Scientist: What is the target, and where does the binder sit?

Colleague: It is a YtkA-like domain-containing protein from Anaerolineae. The binder, a nanobody, sits on several strands and their neighbouring loops. The outcomes here come from predicted interfaces, not measured affinities, and the structures are computed too.

Scientist: The target sequence is: MRVKKSTGWRLGFVATLLLSLGLVTACRSAETEAQPLPEIQTELLVRAPDGPLPVNKSIEVRSRTDASAGVSHVDLYVTLPDNQEVLVRSDAAAFQQKSFTASQTFTPKQVGHYIIKVVGYNLQGKSYSSNAIGFDVQVPPS

The starting nanobody, numbered sequentially rather than by an antibody scheme, is: QVQLQESGGGLVQPGGSLRLSCAASGTGSFKFMSGWYRQAPGKERELVASIDQDDKTNYAESVEGRFTISRDNVKNTLYLQMNSLKPEDTAMYYCRDYSRGSWGQGTQVTVSS

How do they meet?

Colleague: The nanobody's CDR1 and CDR2 lie along the target's Leu87 to Ala92, with CDR1 also touching His73. CDR3 reaches the target's Tyr77, Glu85 and Tyr121, and the framework meets its Phe95 and Leu123 to Gly125.

Scientist: Every mutation is in the nanobody, and each round is compared with the current lead, initially this design. Does Q53N in CDR2 improve binding?

Colleague: No, it is a large predicted regression. Gln53 packs against the target's Arg89 and hydrogen-bonds to the Ser90 backbone. With asparagine, no reliable pose emerges. The amide is the same, but a chain one carbon shorter may not reach.

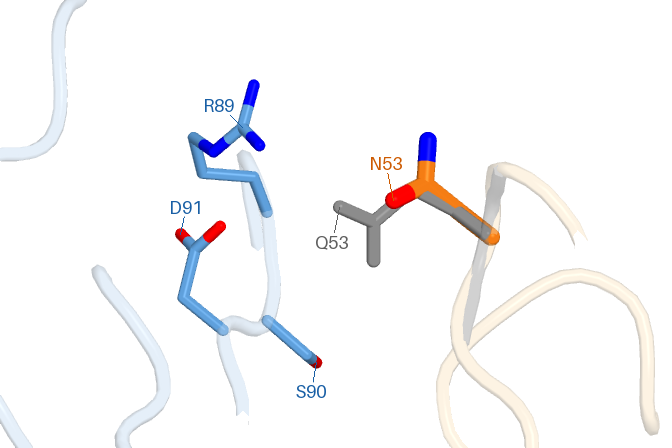
Q53N overlaid on the earlier pose near target Arg89, Ser90 and Asp91, with the old side chain gray, the new one orange and target residues blue. Throughout, dashed lines are the polar contacts of just the one model drawn; the text follows the consensus of the predictions, so the two can differ.

Scientist: How does R96K in CDR3 stack up?

Colleague: Far behind in the prediction. Arg96 hydrogen-bonds to the backbone of the target's Gly125, while the lysine variant cannot be placed with confidence. Both are positive, so arginine's reach or its broad guanidinium group probably matters.

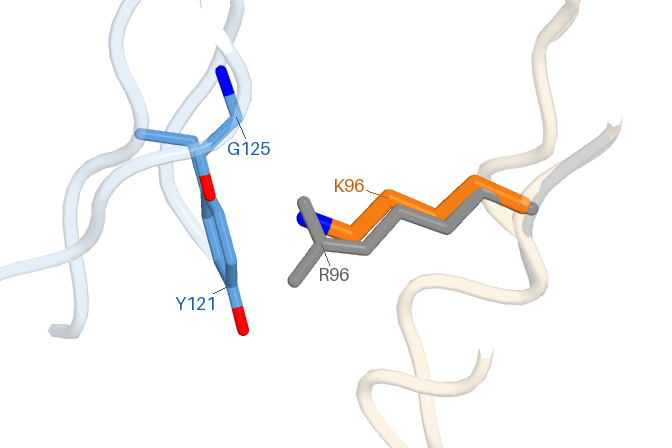
R96K overlaid on the earlier pose near target Tyr121 and Gly125.

Scientist: Does S29V in CDR1 make a better binder?

Colleague: Yes, a better predicted binder, and it becomes the current lead. Neither residue touches the target consistently, so contacts don't explain the gain. Valine might influence the loop's shape.

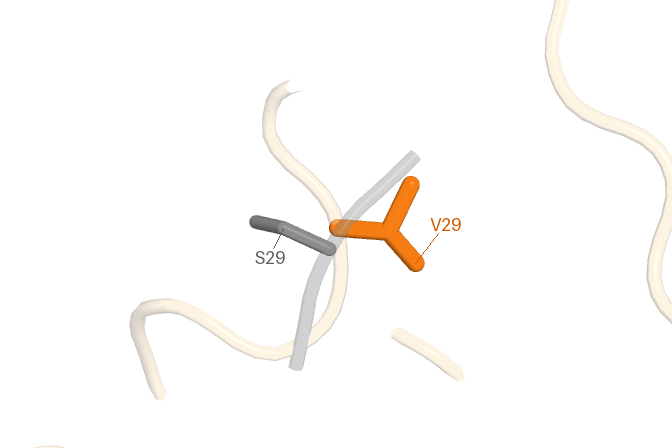
S29V, with no target residue close enough to draw.

Scientist: Does binding rise with M33F in CDR1 and D52T in CDR2?

Colleague: Predicted binding rises sharply, and both mutations join the current lead. Met33 lies against the target's His73, Ser90 and Ala92. Phe33 keeps His73 and makes a backbone hydrogen bond to Ser90, while Thr52 packs against that serine, which Asp52 only grazes. The nanobody's Tyr37 loses contact with target Gln124. A snugger fit around Ser90 may be the reason, though neither mutation can take the credit alone.

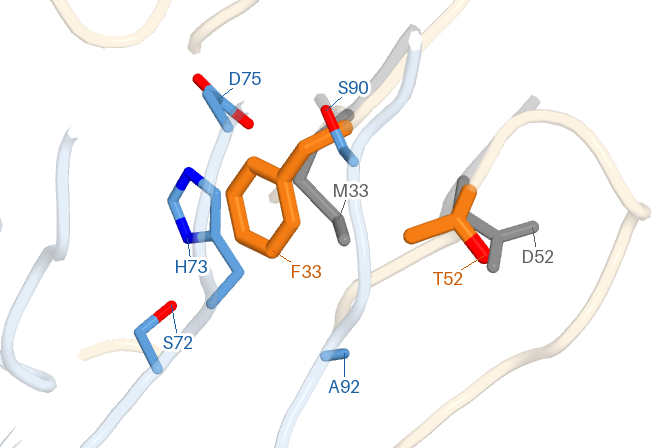
M33F and D52T near target Ser72, His73, Asp75, Ser90 and Ala92.

Scientist: Do D54P in CDR2 and R100H in CDR3 gain affinity?

Colleague: No, predicted affinity is about unchanged, so the current lead stays. Asp54 forms a salt bridge with the target's Arg89. Arg100 forms one with target Glu85 and rests on Tyr77, though near the like-charged Lys117. Neither replacement holds a steady contact. Relief of that repulsion, or proline stiffening the loop, might compensate, but the contacts leave the tie unexplained.

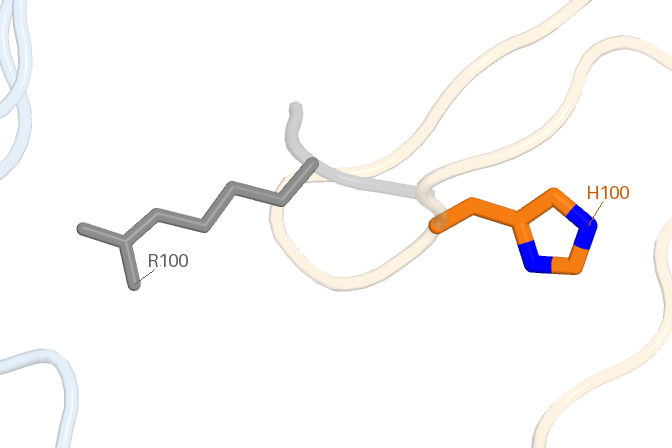
R100H with the earlier binder overlaid on the new pose and no target residue close enough to draw.

Scientist: Does D54H help or hurt?

Colleague: It hurts badly in the prediction. Mostly neutral histidine gives up the salt bridge to the target's Arg89 and finds no lasting substitute. The proline variant loses that bridge too and stays level, so histidine's bulk or effect on the loop may contribute.

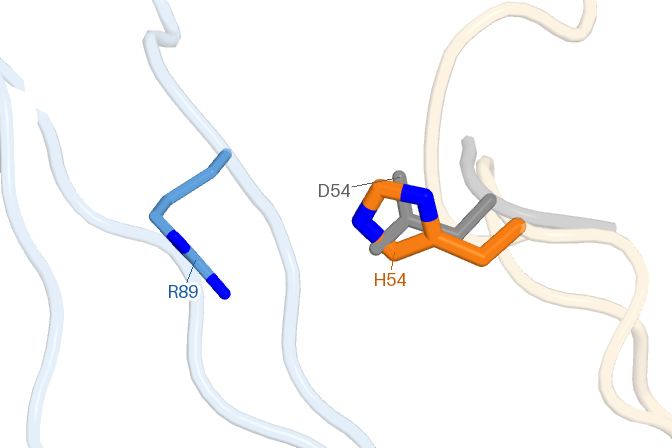
D54H near target Arg89.

Scientist: Are F32L in CDR1 and T52H an improvement?

Colleague: No, a large predicted regression. Phe32 spans the target's Leu87, Val88 and Arg89, whereas the smaller leucine reaches only Leu87. His52 packs on target Ala92 instead of Ser90, and Phe33 trades its hydrogen bond to Ser90 for packing. The nanobody's Asn58 gains a hydrogen bond to the target's Ala93 backbone, apparently too little to compensate. Either mutation could be responsible.

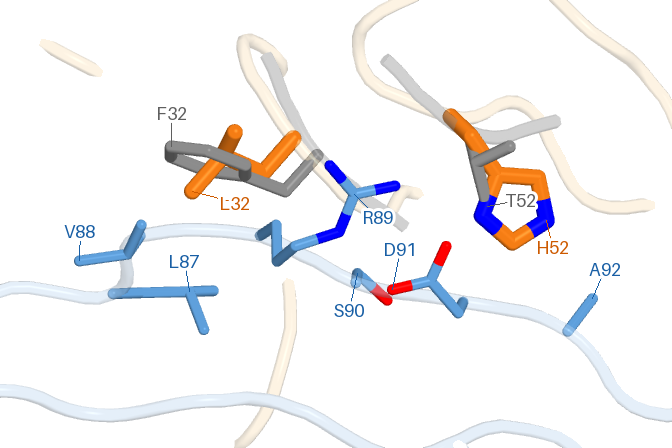
F32L and T52H along target Leu87 to Ala92.

Scientist: How does F33V with S50N in CDR2 compare?

Colleague: It is predicted to fall behind the current lead. Val33 keeps the target's His73 and the Ser90 hydrogen bond, and adds packing on Ser90 and Asp91. Asn50 brushes target Ser72 and Ala92, where Ser50 has no steady partner. The nanobody's Phe32 also gains Ser90, and its Tyr37 regains Gln124. More contact need not mean a better fit; the missing ring may matter, but so may Asn50.

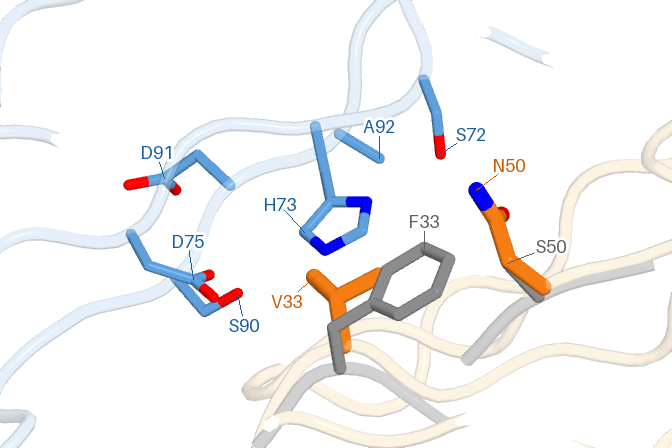
F33V and S50N near target Ser72, His73, Asp75 and Ser90 to Ala92.

Scientist: Is the T52S version a better binder?

Colleague: No, it is predicted to be poorer. Serine keeps the hydroxyl but lacks threonine's methyl group. Packing against the target's Ser90 disappears, as does Phe33's backbone hydrogen bond to it. The branched side chain probably helps seat this patch.

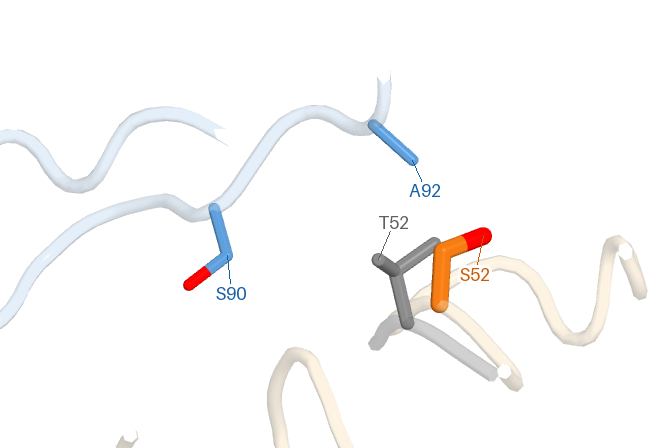
T52S near target Ser90 and Ala92.

Scientist: Does binding rise after Y59L in CDR2 and S99Y in CDR3?

Colleague: No, it stays flat in the prediction, and neither is kept. Tyrosine and leucine at 59 both just skim the target's Phe95. Ser99's initial backbone hydrogen bond to target Tyr77 is already absent in the current lead, and Tyr99 finds no regular partner either. Both positions seem peripheral.

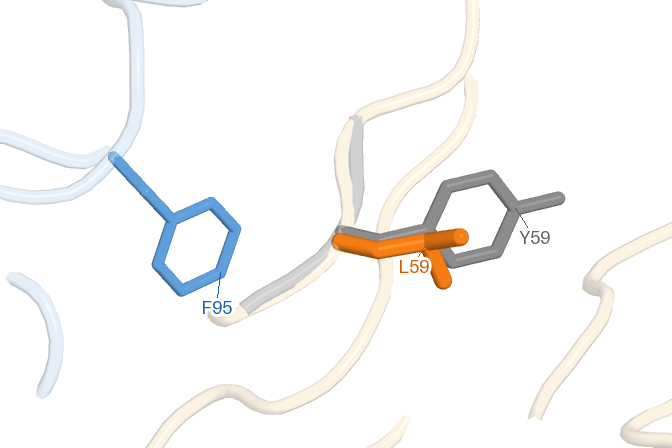
Y59L near target Phe95.

Scientist: Is F33L a gain-of-affinity mutation?

Colleague: No, predicted affinity drops steeply. Phe33 holds the target's His73 and Ser90, but the leucine variant yields no trustworthy pose. Being hydrophobic seems insufficient here, and a flat ring may suit the histidine better.

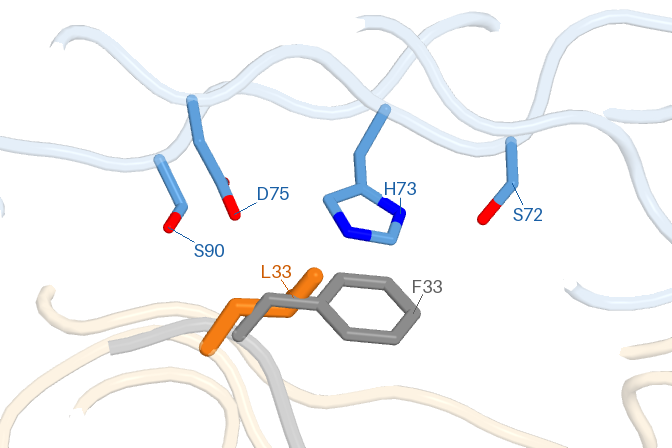
F33L near target Ser72, His73, Asp75 and Ser90.

Scientist: Do F33Y and D54N help or hurt?

Colleague: They are predicted to hurt greatly. Tyr33 packs on the target's His73, Ser90 and Ala92, but the backbone hydrogen bond is gone. Neutral Asn54 loses the salt bridge to target Arg89. The nanobody's Asn58 again bonds to the Ala93 backbone. The added hydroxyl, the lost charge or both could be at fault.

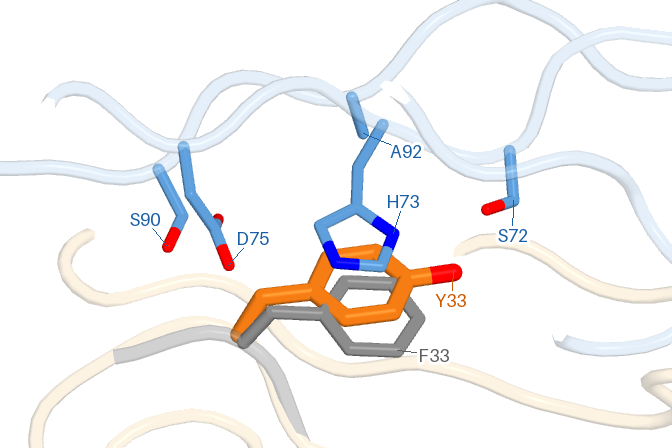
F33Y near target Ser72, His73, Asp75, Ser90 and Ala92.

Scientist: Does T52I represent an improvement?

Colleague: No, predicted binding is neither better nor worse, so Thr52 stays. Isoleucine replaces packing on the target's Ser90 with light touches on Ser90, Asp91 and Ala92, and the nanobody's Asn58 bonds to the Ala93 backbone. Both residues branch at the beta carbon, unlike serine, so shape may count for more than the hydroxyl.

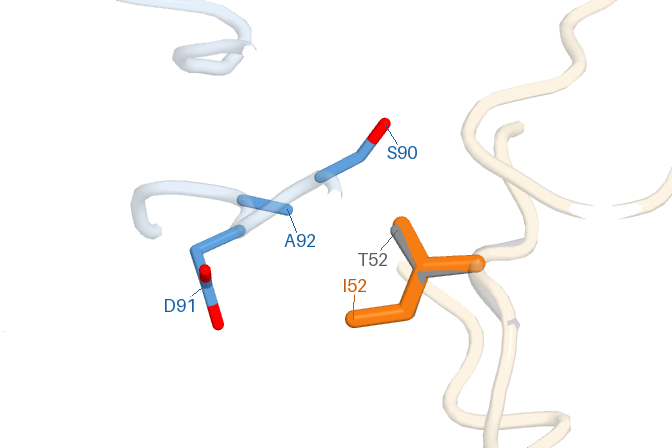
T52I near target Ser90, Asp91 and Ala92.

Scientist: How do S50R and R100K stack up?

Colleague: Far behind the current lead, by prediction. Unlike Ser50, Arg50 packs on the target's Ala92 and Phe95 and hydrogen-bonds to the Ala93 backbone. Lys100 keeps the charge but loses target Tyr77 and Glu85. The earlier histidine variant loses those too and stays level, so crowding by Arg50 is plausible, though the effects cannot be separated.

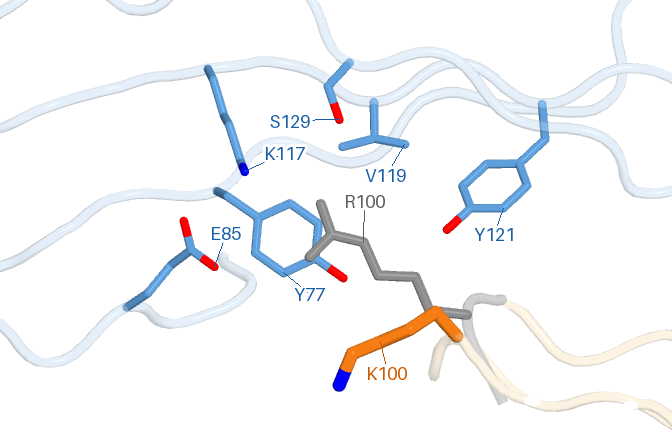
R100K near target Tyr77, Glu85, Lys117, Val119, Tyr121 and Ser129.

Scientist: Does S99G give a better binder?

Colleague: No, the two are predicted to be on par, and Ser99 stays. Neither residue engages the target steadily, which fits the tolerance for tyrosine here.

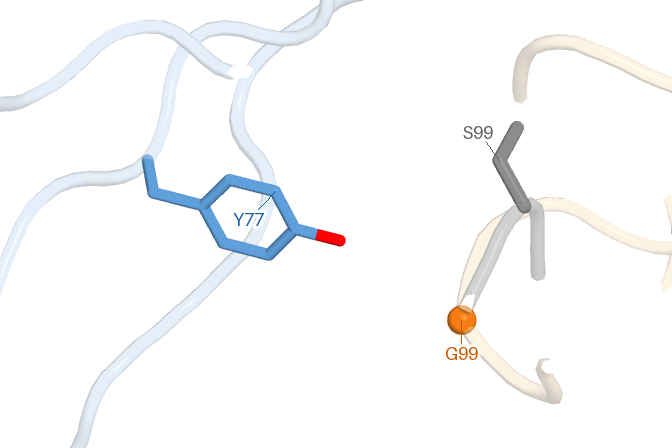
S99G near target Tyr77, with the earlier binder overlaid on the new pose.

Scientist: Which design is best overall?

Colleague: The one carrying S29V, M33F and D52T. It has a confidently modelled interface and is predicted to bind far better than the start. Its sequence is: QVQLQESGGGLVQPGGSLRLSCAASGTGVFKFFSGWYRQAPGKERELVASITQDDKTNYAESVEGRFTISRDNVKNTLYLQMNSLKPEDTAMYYCRDYSRGSWGQGTQVTVSS

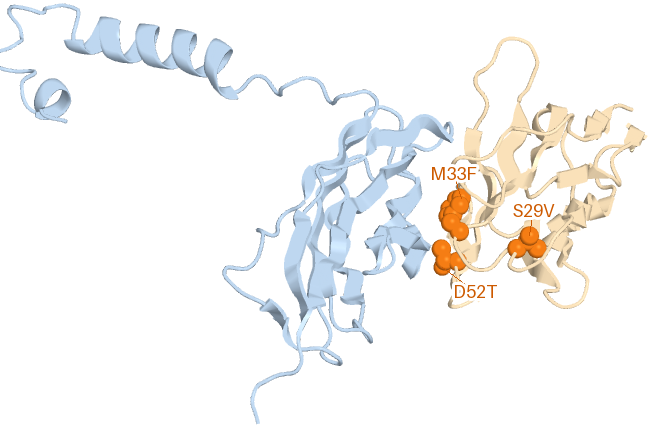
The final complex, with the target pale blue, the binder pale orange and side chains that differ from the start as orange spheres.

Scientist: What does this target want from a binder?

Colleague: The predictions favor a close fit along the target's Leu87 to Ser90 strand. On the nanobody, that means Phe32 across the strand, Phe33 against target His73, a beta-branched threonine or isoleucine at 52, and glutamine at 53 to reach the Ser90 backbone. They also favor Val29 and Arg96, although neither contacts the target steadily in the final model.

Asp54 and Arg100 pair with the target's Arg89 and Glu85, but one variant holds level without either bridge. The nanobody's Leu47, Asn58 and Ala60 cover target Phe95, with Leu47 also holding Leu123 and Glu44 touching Gln124; those positions are untested. Positions 59 and 99 look tolerant.

The predictions argue against Asn53, Lys96, Leu33, Ser52 and His54, and, less certainly because they come in paired mutations, against Leu32, Val33, Tyr33, His52, Asn54, Lys100 and larger residues at 50. Here they favor the exact length and shape of a side chain over similar chemistry or extra contacts.